# Shaping a Minibinder Against a Lipocalin-Like Protein

The target is a lipocalin-like domain-containing protein from Bacteroidota. Its site is a surface of strands and neighbouring loops, where serines and threonines lie among hydrophobic and charged side chains.

Target sequence: MKTYYLASFLLLTLAACNNQSKEVTETPKAATTLDGTWHLISSKSIQKGDTTVTTPPKDQEMFKMFNATNFAFFTHDLVHGKTAKPYYSSGAGTYTLNGDDYTEHLAYCDARDWENRDFKFKLTVTNDTLVQKGIEKIDSLKVDHEIIETYVKVK

The binder has 91 residues, arranged as three helices and a short tail.

Starting sequence: DLERIQALFEQSREQLEDYLALYDDDNARQLKEIFPKMEAALEEVEELDEQVREARRNNSPELEELEEQLEEAEDEYMTQFNRHFFIIIRR

Folding the sequences together gives this model.
Amino acid sequence: MKTYYLASFLLLTLAACNNQSKEVTETPKAATTLDGTWHLISSKSIQKGDTTVTTPPKDQEMFKMFNATNFAFFTHDLVHGKTAKPYYSSGAGTYTLNGDDYTEHLAYCDARDWENRDFKFKLTVTNDTLVQKGIEKIDSLKVDHEIIETYVKVK
Amino acid sequence: DLERIQALFEQSREQLEDYLALYDDDNARQLKEIFPKMEAALEEVEELDEQVREARRNNSPELEELEEQLEEAEDEYMTQFNRHFFIIIRR
Repeated sequence: MKTYYLASFLLLTLAACNNQSKEVTETPKAATTLDGTWHLISSKSIQKGDTTVTTPPKDQEMFKMFNATNFAFFTHDLVHGKTAKPYYSSGAGTYTLNGDDYTEHLAYCDARDWENRDFKFKLTVTNDTLVQKGIEKIDSLKVDHEIIETYVKVK
Repeated sequence: DLERIQALFEQSREQLEDYLALYDDDNARQLKEIFPKMEAALEEVEELDEQVREARRNNSPELEELEEQLEEAEDEYMTQFNRHFFIIIRR
């Protein structure tokens, strides 16, 4: 389903309420190795043995952000919507990570039919490369594939 | 069901045209390779759908075989459609 993307959004700052209170330790203990921002460099879909690979177009980026309990991702153009077909997508929610066993609850997504679903992935970090791998299956949407997303950390 | 597949195909054509208007990258190359396969698979679904309907009207002994062929053709269409759609959405 190709949907209508509503580009109107309220700028929501993912503000860590860091440094607002002296009662918070001067440096919150890092909750996970995921903490920070990661840029997507490629996605791979495997369906019935067929592999399809995509990379962001040159005027587009996607990044995924984590804090101790939350994730968020955004895909947008790099020209401030000044293109014939602007593209914007986002999602957010909560996650857990136990070893490499990553589970996210996608509470918010512009693809509304994906909301309130859990997705389980293997998530590994090697140097500044994050690989997220697992099955996305939503029978009502005819989604059934293994997806592998590769990210690099933003410095 | 055929009507839905035809609607998905027309949506895919529009998405391909929109993408190619902006980009000539590896995604574009893959979409241009996939789309003819999706079109060919749709033509096979359309042909088999008509054959199944005729076989049902005639109580043809070939009905079960034609229904299996139709299911296989529909699966091929959805495979190519999902590859195309993945590039369009997960880029």

All structures and binding outcomes here are computed, and none has been checked by experiment. Each variant mutates the template, meaning the best binder so far.

## The tail and the end of helix 3

Problem: If glutamine 30 went to tyrosine and arginine 91 to histidine, would binding suffer?

Solution: Yes, predicted binding would suffer badly, so the template stays. Binder Gln30 hydrogen-bonds to the backbone of target Val53, while the binder's Arg91 rests on target Pro57 and hydrogen-bonds to target Gln60. The variant cannot be placed reliably, leaving no new contacts to interpret.

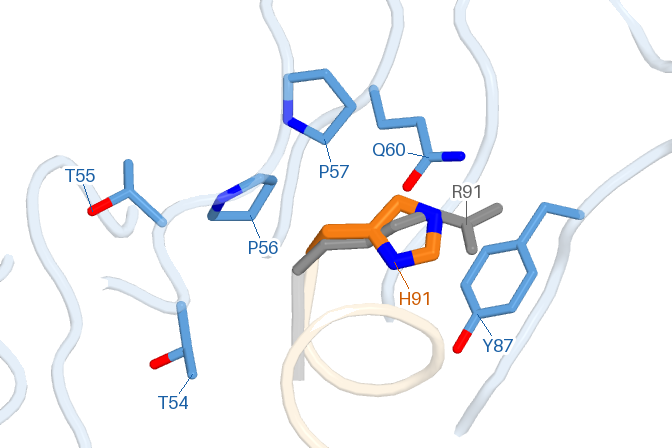
Arginine 91 to histidine, with the old side chain gray, the new one orange, and target residues including Pro57 and Gln60 blue. Each close-up shows one of several predicted models, with close polar atoms joined by dashes; the text goes by what most predictions agree on, which may be fewer bonds.

Problem: True or false: changing leucine 8 to arginine and isoleucine 89 to phenylalanine loosens binding.

Solution: False; predicted binding tightens, and this variant becomes the template. Binder position 8 has no lasting target contact either way. Position 89 trades a backbone hydrogen bond to target Tyr87 for a glancing touch, so the contacts do not explain the gain.

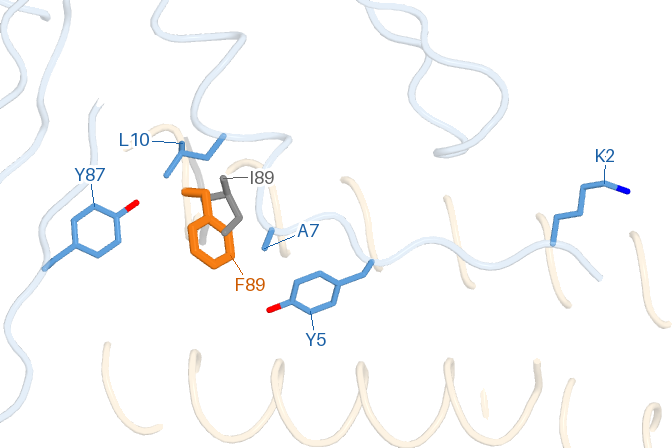
Isoleucine 89 to phenylalanine, with target Tyr5, Leu10 and Tyr87.

Problem: Arginine 8 to proline plus arginine 91 to leucine: good idea or bad idea for binding?

Solution: Bad idea; predicted binding drops. Binder Arg91 lies against target Pro57, Gln60 and Tyr87, whereas leucine settles on target Pro56, Met62 and Thr75 and makes backbone hydrogen bonds nearby. The proline stays off the target but may disrupt helix 1, so either mutation could be responsible.

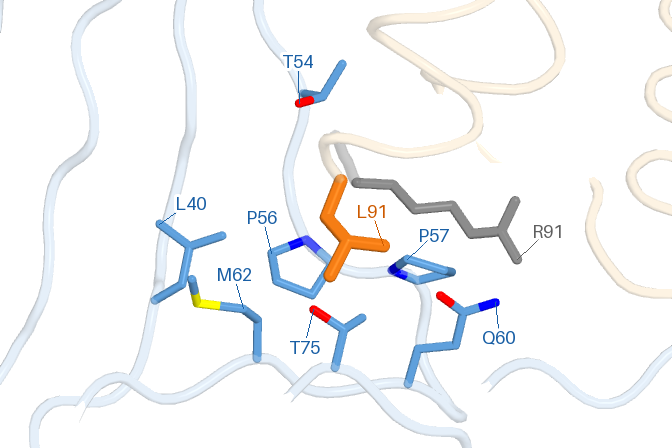
Arginine 91 to leucine, with target Pro56, Gln60, Met62 and Thr75.

Problem: Would binding suffer on changing glutamine 11 to methionine and phenylalanine 86 to serine?

Solution: Yes, a large loss is predicted. Binder position 11 stays clear of the target, but Phe86 spreads across the target's strands, including Ser43, Ser45, Thr52, Thr54, His145 and Ile147. Serine only grazes this patch, and the binder shifts, probably because so small a side chain cannot replace the ring's broad surface.

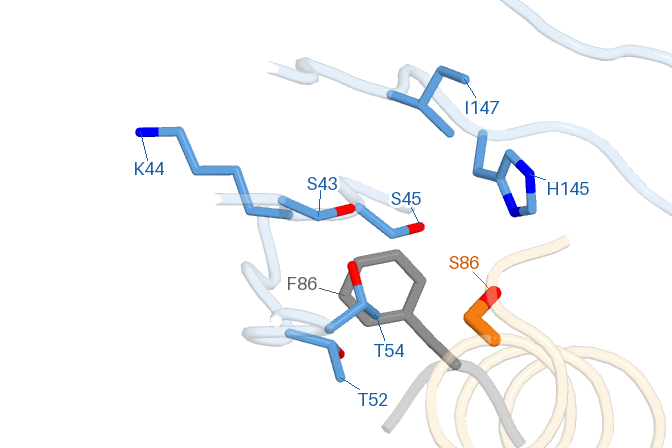
Phenylalanine 86 to serine, with target Ser45, Thr54, His145 and Ile147.

Problem: True or false: the variant with arginine 8 to glutamine and arginine 90 to proline binds less tightly than the template.

Solution: True, and the predicted gap is wide. Binder Arg90 forms salt bridges with target Glu136 and Glu149, plus backbone hydrogen bonds to target Ser43 and Thr54. Proline, which has neither a charge nor a backbone hydrogen to donate, keeps none of them, and the binder moves. Position 8 remains uninvolved in the interface.

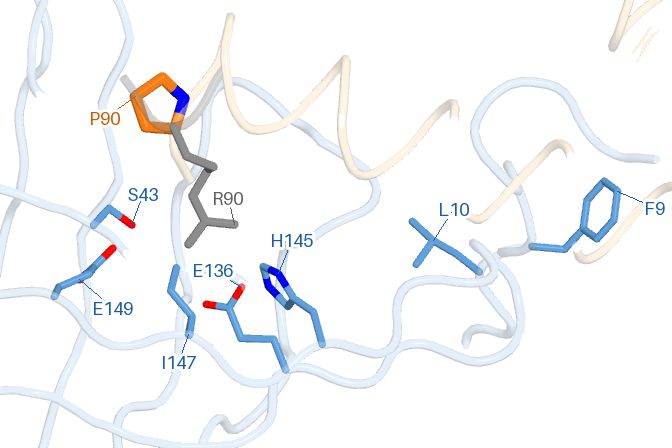
Arginine 90 to proline, with target Ser43, Glu136 and Glu149.

Problem: How about leucine 22 to phenylalanine with arginine 90 to lysine: good idea or bad?

Solution: Bad; computed binding falls sharply. Despite its positive charge, binder Lys90 leaves the glutamates for target Leu40, Thr54 and Gln60. The binder repositions, and its residue 22 moves from target Lys85 to Thr83. Arginine's wide, forked tip may span the paired acids better than lysine's single amine.

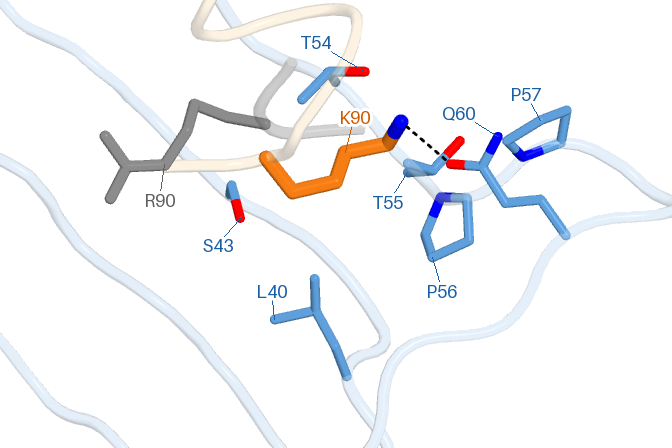
Arginine 90 to lysine, with target Leu40, Thr54 and Gln60.

Problem: If phenylalanine 86 went to tyrosine and arginine 90 to alanine, would binding suffer?

Solution: Yes, modelled binding would be far weaker. Binder Tyr86 keeps much of the ring's packing and hydrogen-bonds to target Ser43, but loses target Thr54 and Ile147. Alanine cannot reach the glutamates. The missing salt bridges are a plausible cause, though the added hydroxyl may also cost something.

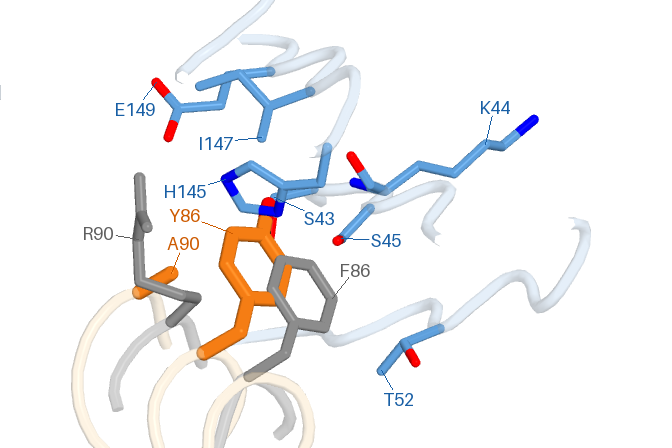
Phenylalanine 86 to tyrosine and arginine 90 to alanine, with target Ser43, His145 and Glu149.

## Along helix 3

Problem: True or false: alanine 40 to glutamate with threonine 79 to histidine weakens binding.

Solution: False; the variant is predicted to bind more tightly, and both mutations join the template. Binder Thr79 only brushes target Gln47 and Lys48. The larger histidine sits against both and hydrogen-bonds to target Asp50, which binder Arg83 now also touches. Position 40 makes no persistent contact, so histidine is the likelier contributor, although it is not tested alone.

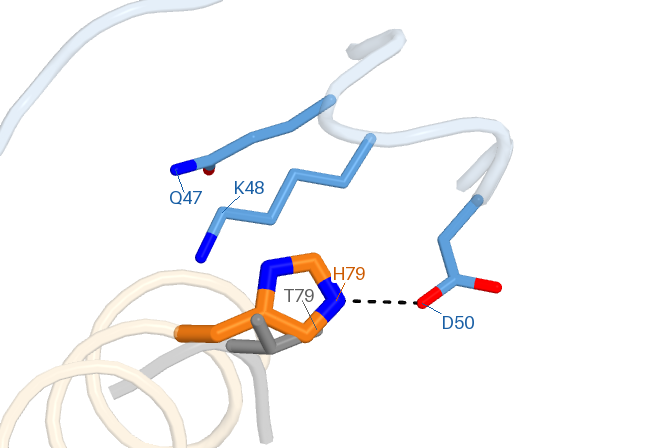
Threonine 79 to histidine, with target Gln47, Lys48 and Asp50.

Problem: Glutamine 51 to arginine and phenylalanine 85 to arginine: good move or bad?

Solution: Good; predicted affinity rises, and both are carried forward. Neither position holds onto the target before or after, so any effect seems indirect. The binder resettles, bringing its Tyr23 onto target Asp59 and its Asn27 onto target Thr54. Its Arg90 gives up backbone hydrogen bonds but gains packing against target Ile147.

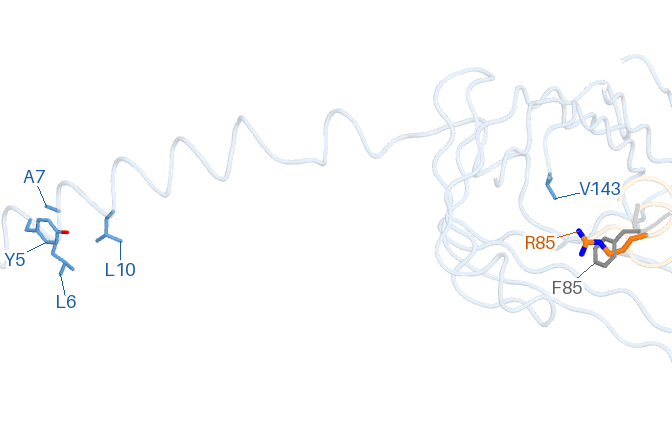
Phenylalanine 85 to arginine, with target Leu6, Leu10 and Val143.

Problem: Would changing aspartate 26 to glutamate and histidine 79 to phenylalanine hurt binding?

Solution: Yes, binding is expected to weaken. Binder Phe79 covers the same residues as histidine but cannot hydrogen-bond to target Asp50, and binder Arg83 loses its salt bridge there. Position 26 also loses a faint contact with target Val53. This polar corner seems to need more than a ring.

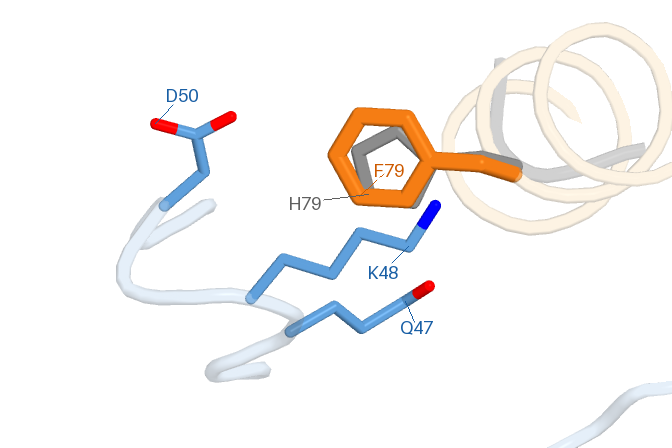
Histidine 79 to phenylalanine, with target Gln47, Lys48 and Asp50.

## Helices 1 and 2 beside the target's loops

Problem: True or false: tyrosine 19 to isoleucine with asparagine 27 to serine gives a looser binder than the template.

Solution: True, much looser by prediction. Binder Tyr19 leans on target Pro57, a favorable pairing of rings that isoleucine does not replace. Binder Asn27 touches target Thr54 and hydrogen-bonds to the backbone of target Thr55, while the shorter serine bonds to Thr54 instead. Lost reach may matter at both positions.

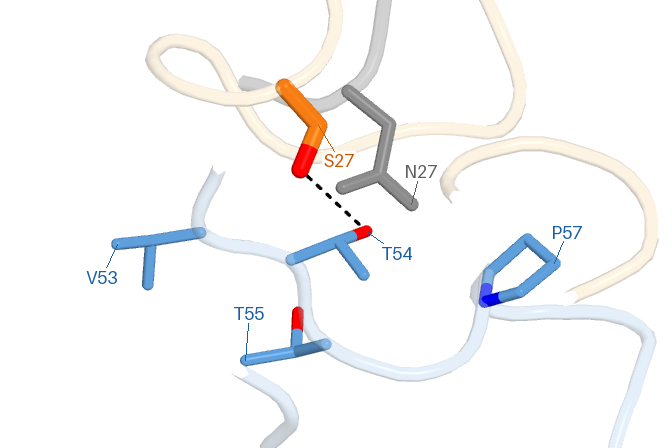
Asparagine 27 to serine, with target Thr54, Thr55 and Pro57.

Problem: Is aspartate 18 to histidine, together with arginine 90 to methionine, a good idea or a bad one?

Solution: A bad one; modelled binding declines. Binder His18 still touches target Lys85 but lacks aspartate's salt bridge. Binder Met90 abandons the glutamates for target Thr54, Pro56 and Pro57. Both mutations exchange charge pairing for packing, which apparently does not compensate.

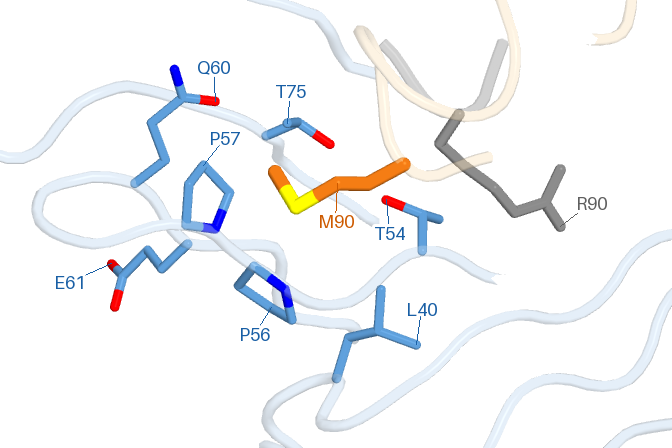
Arginine 90 to methionine, with the old binder overlaid on the new pose and target Thr54, Pro56 and Pro57.

## Across the strands and their edges

Problem: If arginine 83 went to tyrosine and arginine 85 to valine, would binding suffer?

Solution: Yes, predicted binding would fall steeply. Binder Tyr83 gains packing and hydrogen bonds to the backbone of target Gln47 and Asp50, but gives up the salt bridge to Asp50. Binder Val85 merely skims target Phe9. The binder shifts and its Arg90 loses target Glu136, suggesting that local gains can cost contacts elsewhere.

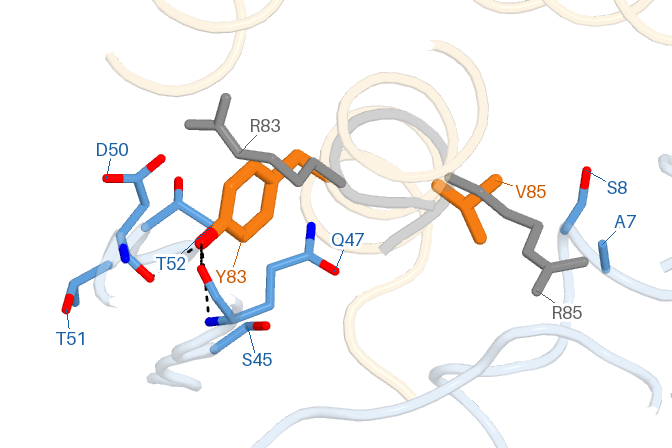
Arginine 83 to tyrosine and arginine 85 to valine, with target Gln47, Asp50 and Thr52.

Problem: True or false: glutamate 14 to tryptophan with isoleucine 87 to leucine reduces affinity.

Solution: True, computed affinity is lower. Binder Glu14 pairs with target Lys85, while tryptophan finds no stable partner. Binder Ile87 covers target Thr52 and Thr54, but leucine, which branches farther from the backbone, keeps only Thr52. Either loss could account for the decline.

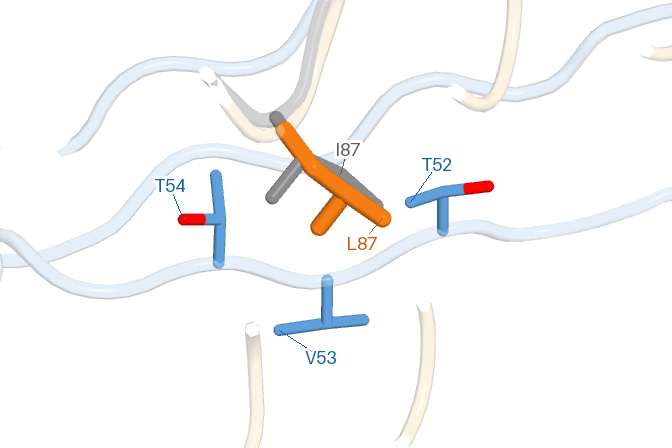
Isoleucine 87 to leucine, with target Thr52, Val53 and Thr54.

Problem: Phenylalanine 89 to isoleucine plus arginine 90 to methionine: good or bad for binding?

Solution: Bad; predicted binding plunges. Binder position 89 leaves target Tyr87 for Ser8. Methionine again forfeits the glutamate salt bridges, this time lying against target Leu12 and Ser43, and binder Arg83 loses its bridge to target Asp50. Lost charge pairing probably contributes.

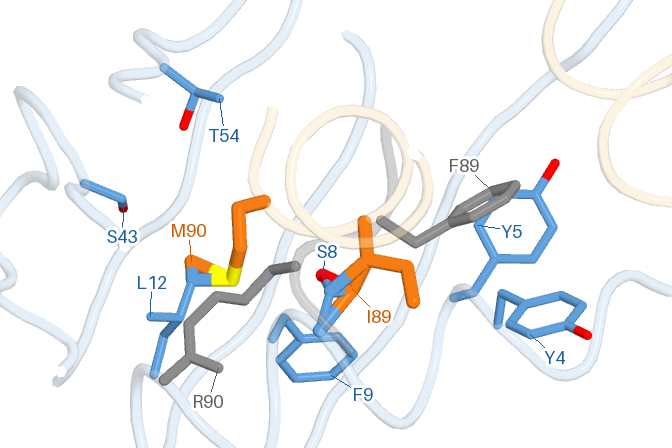
Arginine 90 to methionine and phenylalanine 89 to isoleucine, with target Ser8, Leu12 and Ser43.

Problem: Would binding suffer from changing tyrosine 19 to phenylalanine and histidine 79 to aspartate?

Solution: Yes, the expected loss is large. Binder Asp79 forms a salt bridge with target Lys48 but loses target Gln47 and Asp50, perhaps repelled by the latter's matching charge. Binder Phe19, lacking tyrosine's hydroxyl, hardly reaches target Pro57. Elsewhere, binder Asp75 parts from target Lys142.

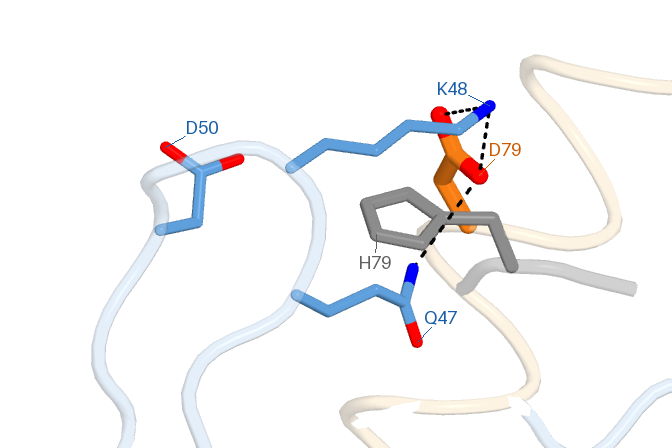
Histidine 79 to aspartate, with target Gln47, Lys48 and Asp50.

Problem: True or false: asparagine 27 to serine with isoleucine 87 to lysine weakens the template's grip.

Solution: True; the predicted grip is far weaker. Binder Ser27 loses asparagine's hold on target Thr54 and Thr55. Binder Lys87 keeps target Thr52 but not Thr54, and bonds to the backbone of target Val53, which binder Gln30 releases. Binder Tyr19 also leaves target Pro57, suggesting that these neighbouring contacts support one another.

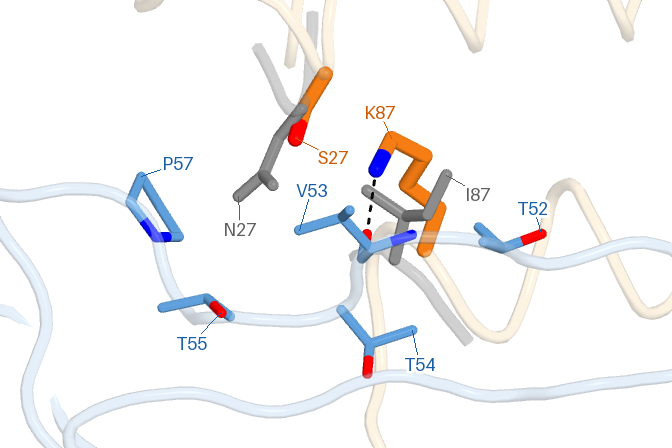
Isoleucine 87 to lysine and asparagine 27 to serine, with target Thr52, Val53, Thr54 and Thr55.

## The whole interface

The best design carries leucine 8 to arginine, alanine 40 to glutamate, glutamine 51 to arginine, threonine 79 to histidine, phenylalanine 85 to arginine and isoleucine 89 to phenylalanine. It is predicted to bind far better than the starting design, with a confidently modelled interface.

Final sequence: DLERIQARFEQSREQLEDYLALYDDDNARQLKEIFPKMEEALEEVEELDERVREARRNNSPELEELEEQLEEAEDEYMHQFNRHRFIIFRR

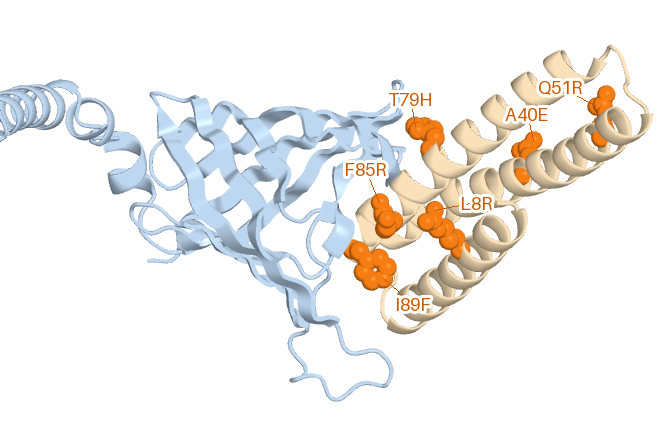
The final complex, with the target pale blue, the binder pale orange, and side chains that differ from the start as orange spheres.

Because mutations come in pairs, preferences at single positions are inferences. On the target's strands, the predictions favor a broad hydrophobic ring at binder position 86, isoleucine at 87, and arginine at 90 facing target Glu136 and Glu149. Beside target Asp50, they favor a hydrogen-bonding histidine at binder position 79 and a positive arginine at 83.

Along the loops, they favor binder Tyr19 against target Pro57, binder Asn27 reaching the target's backbone, and acids at binder positions 14 and 18 near target Lys85.

Predicted binding is poorer in variants that shrink binder residues 19, 27 or 86, put an acid or a nonpolar ring at 79, or trade salt bridges for packing. Even seemingly mild swaps, such as lysine at 90 or leucine at 87, lose contacts in these models and deserve caution.